User: The target is the Halolamina protein annotated as "Tat (twin-arginine translocation) pathway signal sequence": MALSRRSFLPLPVAVALAGCTSLTNDAVEMAIENRSGGARDVTATATPVAEYDADDPPDPDFEGTVPPGSRQLVPDVAPSPEEGAEPIPTRVHVVTGPYEAIETLDVTGTGTIDVRITRNGLEMFFAGQD

The starting minibinder is: QRRRKFNLSIGFVLRNKNGEPLTPEQRERLQRRVLAAVPGATVEEAREIVLRVFDEIEAELDAEEAAQ

A model of the two together, with the target as the first chain:
Amino acid sequence: MALSRRSFLPLPVAVALAGCTSLTNDAVEMAIENRSGGARDVTATATPVAEYDADDPPDPDFEGTVPPGSRQLVPDVAPSPEEGAEPIPTRVHVVTGPYEAIETLDVTGTGTIDVRITRNGLEMFFAGQD
Amino acid sequence: QRRRKFNLSIGFVLRNKNGEPLTPEQRERLQRRVLAAVPGATVEEAREIVLRVFDEIEAELDAEEAAQ
């Protein structure tokens, strides 16, 4: 019965501290805001145009229900270019109920792809800062 | 330090009350209004401006439809 005491956790279990590097990614986030007045099932992707293949479309970055009045954050959906590099044209595809939007947004800097669901449709844009 | 800059790229599918996408003229109206309002804004202010312009354009389209 003394075996369990020999398995005492070592202090380097703080390895979890080193694992936090993924939180410092330069990837762009997507925010999905539901202003339509009802819950919406949403499918969303963001894919650099250069990487998009219509014959092998990407898996969704988000697929789920967004409650009314809420804002769903989807981390790490698309890369941002290095400082000083050209913007990355990014294909954003969102489907929710009767609405479907496919738009190319020029991604650069630190920022968010904003998607807003309204009673009349979908709104999306990217705003970023170098 | 570098001069602060932001980048704004607008894509959208707004529909009128009949479920039709915005015309090119309506999209241009929205873009012009955003571009007129963002000079001097931080990126956070620009986001708010874009969202406000979206709300204004939707309300104007609804009013124009009702006046037919």

All structures and binding effects discussed here are computed predictions, not measurements.

What does the binder variant S9P/R47K/F54L do? S9 packs against the target's L105 and D106 and hydrogen-bonds to the backbones of D106 and F126. R47 forms a salt bridge with D114, F54 touches E123, and both rest on F125.

Expert: It ranks far lower than the starting design, and no reliable bound arrangement emerges. Proline lacks the backbone NH needed for strand pairing, so S9P is a plausible cause, though the helix mutations may contribute.

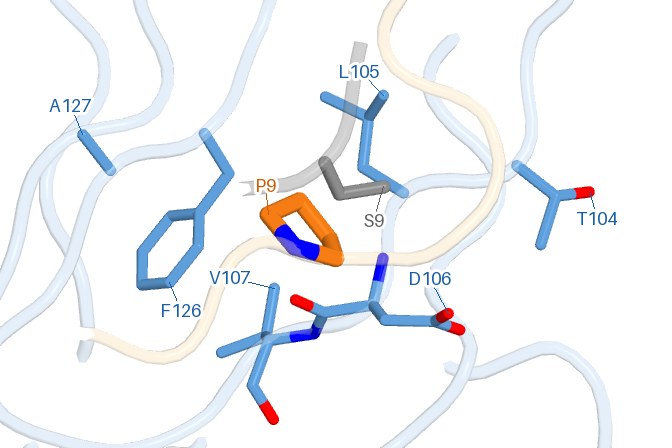
S9P, overlaid on the starting pose near the target's L105, D106 and F126, with the old side chain gray, the new one orange and target residues blue. Only one of the repeated predictions is pictured each time, with dashes for its possible hydrogen bonds; only those that persist from model to model count as bonds in the text.

User: What about R4I/S9Q/V50L? Besides the S9 contacts, this involves R4, in a loop against the target's Q129, and V50, in the second helix against F125.

Expert: This variant ranks worse. I4 and L50 keep their partners, and Q9 still pairs with F126, but it loses D106, whose backbone now bonds to the binder's N7. Small serine may fit this spot better, although the mutations cannot be separated.

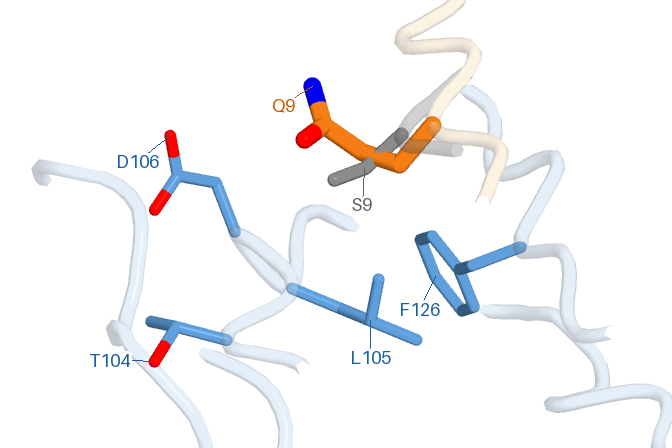
S9Q beside the target's L105, D106 and F126.

User: And F6V alone? That loop residue only grazes the target's G128 and Q129.

Expert: The ranking is essentially unchanged. V6 brushes G128, and the binder's N7 gains a hydrogen bond to the target's D130. The aromatic ring apparently contributes little.

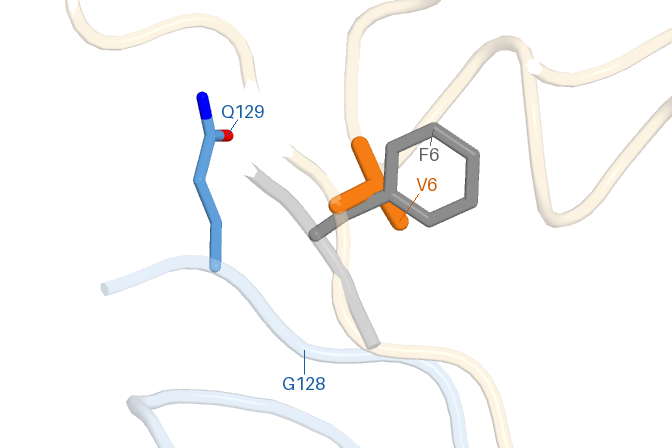
F6V near the target's G128 and Q129.

User: How does G11I/L51Y fare? G11, in the binder's strand, pairs with the backbone of the target's M124, while L51, in the second helix, lies against R116 and F125.

Expert: It ranks about level with the baseline. I11 keeps the pairing and reaches E103 and L105, and Y51 adds a hydrogen bond to D114. However, the binder shifts, and its S9 leaves L105. The larger side chains seem to be accommodated without net benefit.

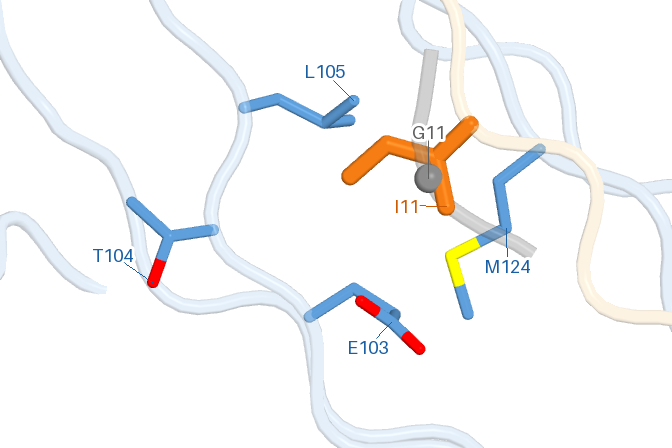
G11I with the target's E103, L105 and M124.

User: What happens with R4K/L8R/R47K? R4 touches the target's Q129, strand residue L8 touches A127, and R47 contacts D114 and F125.

Expert: It is predicted to impair binding. Neither K4 nor R8 holds a steady contact. K47 keeps the salt bridge and F125, but sits near the target's positively charged R71. Trading leucine's nonpolar packing for a charge may be part of the cost.

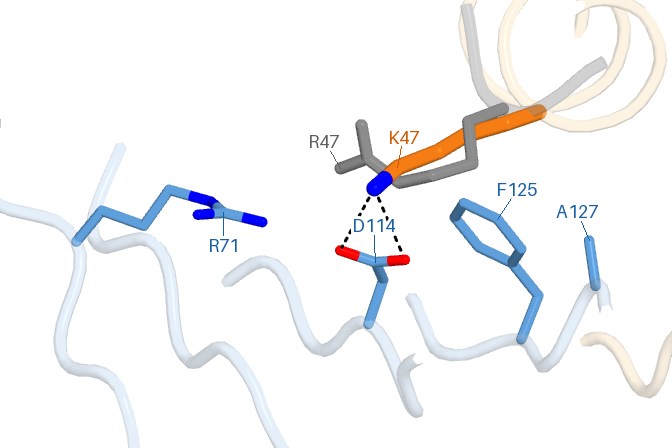
R47K among the target's R71, D114 and F125.

User: What does F6P do at that light contact with the target's G128 and Q129?

Expert: It ranks higher and becomes the baseline. P6 still only skims those residues. Farther away, the binder's L14 gains the target's G121, and E58 and L61 reach N120, while F54 loses F125. Since valine made no difference, the benefit may come from proline stiffening the loop before the strand.

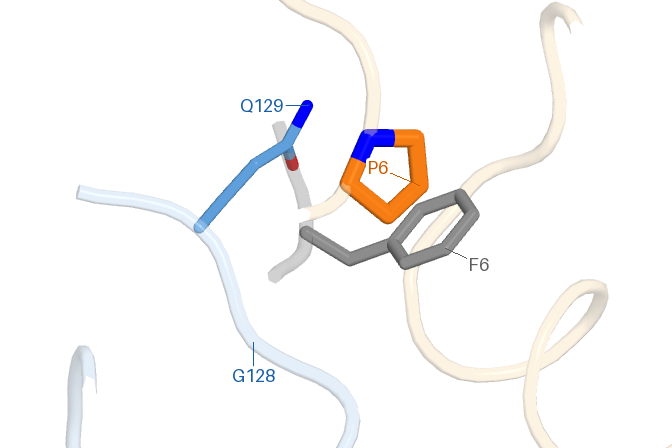
F6P next to the target's G128 and Q129.

User: On that baseline, what about L51Q? The leucine sits against the target's R116 and F125.

Expert: The ranking barely moves, and the mutation is not kept. Q51 touches the same residues, which suggests that this position, between a charged and an aromatic neighbor, tolerates a polar side chain.

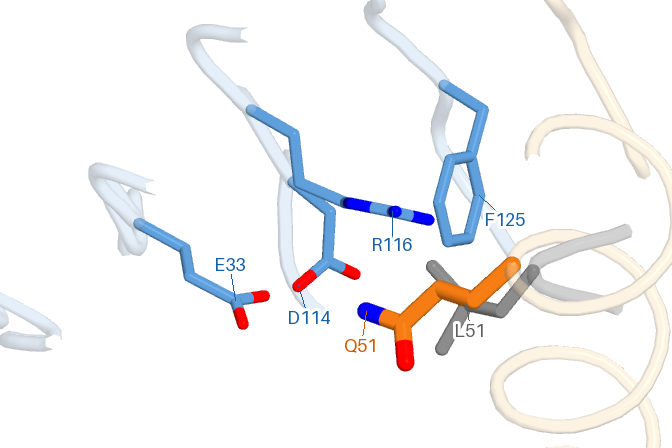
L51Q facing the target's R116 and F125.

User: And R15K/F54H? R15, just past the strand, lies on the target's Y99 and hydrogen-bonds to the backbones of P98 and N120. F54 touches E123.

Expert: That ranks much worse, with no dependable placement on the target. Lysine lacks arginine's broad hydrogen-bonding head, and histidine is smaller and more polar than phenylalanine. Either difference could matter.

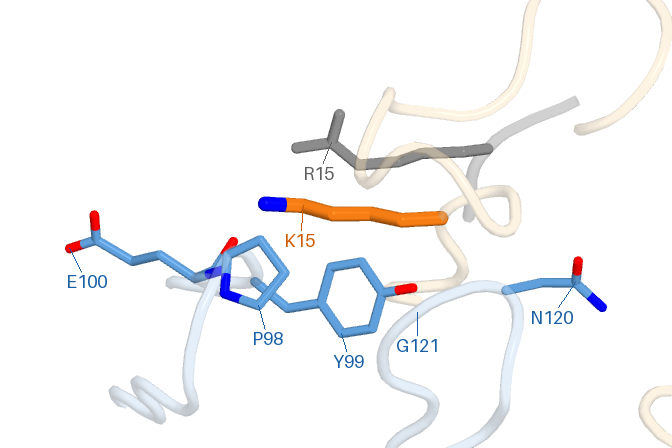
R15K, overlaid on the baseline's pose near the target's P98, Y99 and N120.

User: How about R27N/V43Y? R27, in the first helix, forms a salt bridge with the target's E103. V43, in the second, meets A127, G128 and Q129.

Expert: The variant falls far lower in the ranking. N27 loses the salt bridge. Y43 keeps valine's partners, but the binder's L8, S9 and R15 lose packing against F125, D106 and Y99, respectively. The missing charge pair, or tyrosine's bulk unsettling the strand, could be responsible.

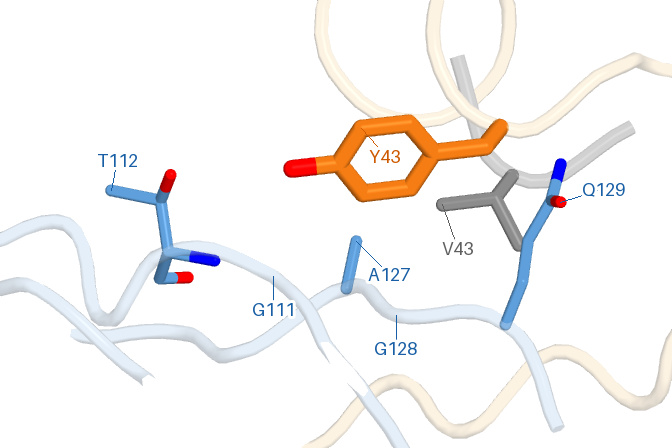
V43Y against the target's A127, G128 and Q129.

User: What comes of L35F/P39E? L35 is in the first helix and P39 in a loop, and neither has a lasting contact with the target.

Expert: The pair is predicted to improve binding, and both join F6P in the baseline. Neither new residue engages the target. The binder's F54 regains F125, while S9 loses packing on D106 and V43 on A127. These contacts do not explain the gain, which may arise within the binder's own fold.

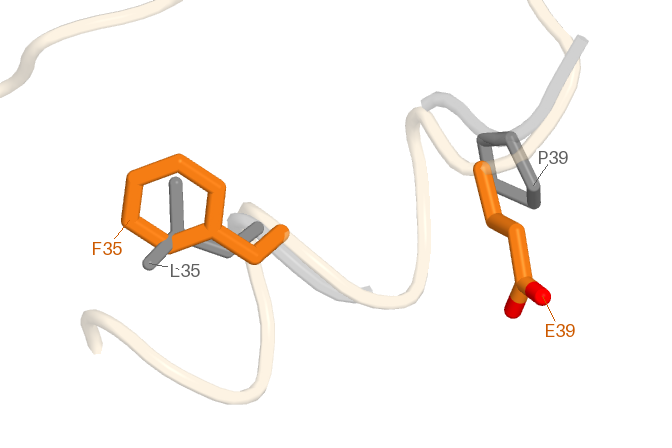
L35F and P39E, with no target residue close enough to be drawn.

User: And I10L/V13S in the strand? I10 rests on the target's F125, while V13 touches A101 and pairs with the backbone of L122.

Expert: There is no clear change in rank. L10 keeps F125, and S13 retains valine's contacts while adding a hydrogen bond to the E100 backbone. Leucine seems an adequate nonpolar substitute, and the strand pairing survives.

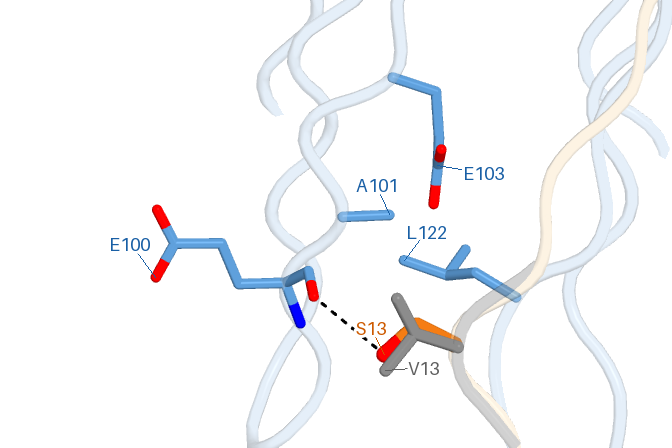
V13S near the target's E100, A101 and L122.

User: What about I10V/L14A/F54L? I10 touches the target's F125, strand residue L14 meets N120 and G121, and F54 covers E123 and F125.

Expert: This ranks far worse. V10 and L54 keep their partners, but A14 hardly reaches N120 and G121. Every mutation shrinks a nonpolar side chain, so thinner packing between strand, helix and target is a likely reason.

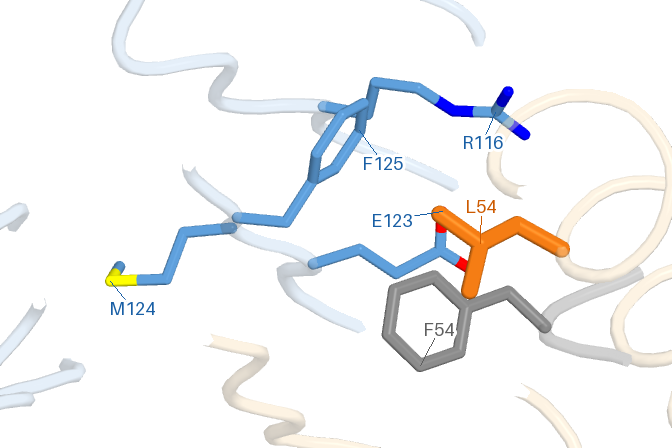
F54L beside the target's E123 and F125.

User: How does F54Y/D55M do? Next to F54 and its contacts with E123 and F125, D55 forms salt bridges with the target's R35 and R116.

Expert: It ranks lower. Y54 keeps its packing and adds a hydrogen bond to the M124 backbone, but M55 only grazes the arginines. The binder's E58 also loses hydrogen bonds to T118 and N120. Removing an acid from this positive patch probably hurts, though tyrosine's own effect is unresolved.

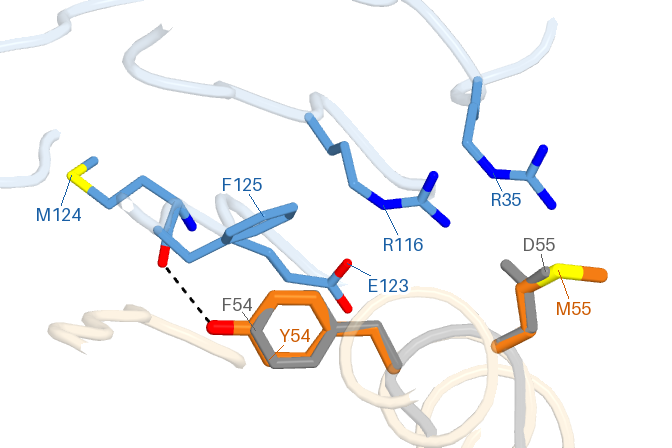
F54Y and D55M with the target's R35, R116, E123, M124 and F125.

User: And R15I/V50L? R15 lies on the target's Y99 and bonds backbone to backbone with N120, and V50 touches F125.

Expert: The prediction is that it impairs binding. Both new residues keep those contacts, yet the binder's R47 and F54 lose F125. The larger L50 may push its neighbors away. That would fit the earlier V50L variant ranking worse too, but R15I could share the cost.

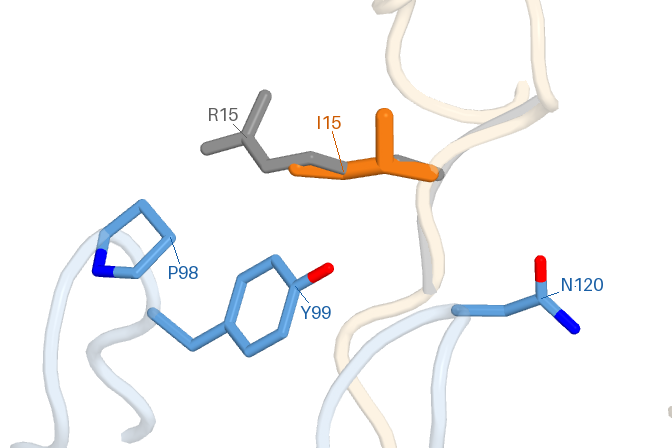
R15I near the target's P98, Y99 and N120.

User: What does V13S do by itself, where valine meets the target's A101 and L122?

Expert: It ranks much the same as the baseline and is not carried forward. Serine keeps both contacts and again bonds to the E100 backbone. That bond may merely offset the loss of valine's nonpolar surface and strand preference.

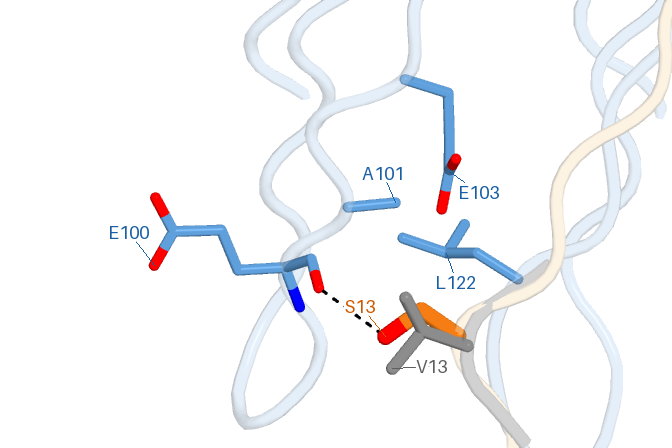
V13S with the target's E100, A101 and L122.

User: What about L51Q/L61H/E65L, all in the second helix? L51 touches the target's R116 and F125, L61 touches N120, and E65 forms a salt bridge with R119.

Expert: It ranks better, so all three enter the baseline. Q51 stays on F125 and gains a backbone-mediated hydrogen bond with R116, H61 hydrogen-bonds to N120, and L65 has no stable contact. The binder's F54 now reaches R116, and R47 trades its D114 salt bridge for a bond to the A127 backbone. Histidine plausibly suits polar N120 better than leucine does. L51Q was neutral on an earlier baseline, but no single mutation can be credited here.

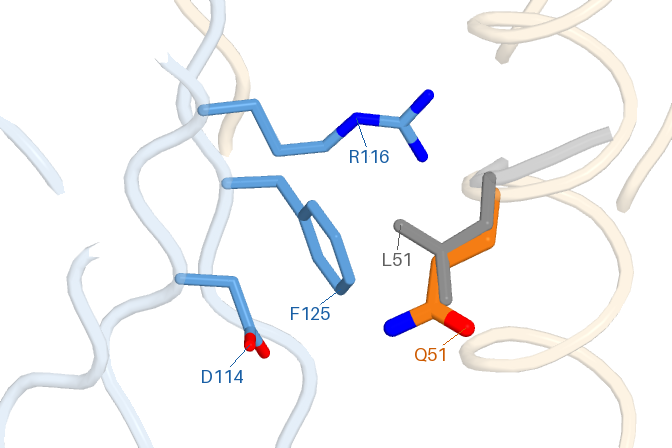
L51Q near the target's D114, R116 and F125.

User: And R4P/Q51S/F54M? R4 now forms a salt bridge with the target's E83, Q51 contacts R116 and F125, and F54 spans R116, E123, M124 and F125.

Expert: It ranks much lower. P4 loses the salt bridge, S51 bonds to R116 but leaves F125, and M54 retains only E123 and F125. Flexible methionine probably fills the site less well than a flat ring, though the other losses may count too.

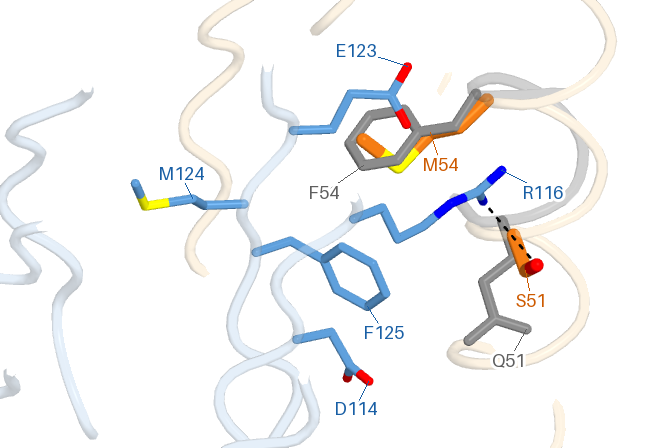
F54M and Q51S among the target's R116, E123, M124 and F125.

User: Which design comes out best, and what does this target want from a binder?

Expert: The best carries F6P/L35F/P39E/L51Q/L61H/E65L. It ranks far higher than the start, and its interface is predicted with confidence.

Its sequence is: QRRRKPNLSIGFVLRNKNGEPLTPEQRERLQRRVFAAVEGATVEEAREIVQRVFDEIEAEHDAELAAQ

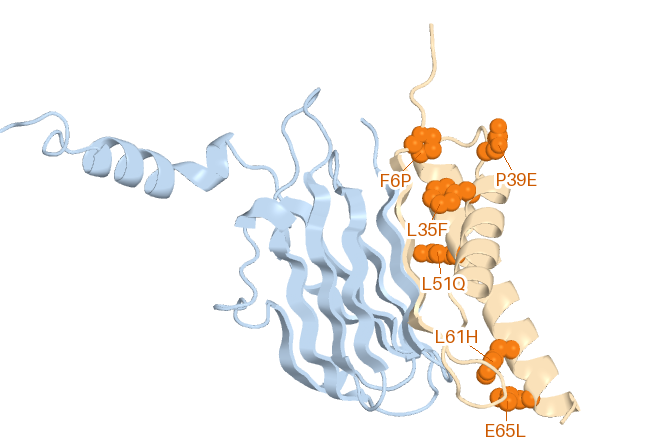
The final complex, with the target pale blue, the binder pale orange and side chains that differ from the start as orange spheres.

The predictions favor a binder that extends the target's sheet, with N7, S9, G11, V13 and R15 pairing with the target's G128, F126, M124, L122 and N120. Serine at 9 and arginine at 15 appear in every leading design, whereas 11 and 13 seem more permissive.

They also favor nonpolar cover for the target's F125 from the binder's L8, I10, V50 and F54. Every variant replacing F54 ranks lower, although each carries other mutations. Position 51 accepts leucine or glutamine.

Around that center, the favored design sets the acids D55 and E58 against the target's R35 and R116, D62 against R119, and R4 against E83, with H61 hydrogen-bonding to N120. Proline at 6 and the L35F/P39E pair appear to help indirectly.

The predictions argue against proline within the paired strand, shrinking the nonpolar side chains at 14 and 54, enlarging those at 43 and 50, and replacing R27, R47 or D55. These cautions all come from combined mutations, so each is tentative.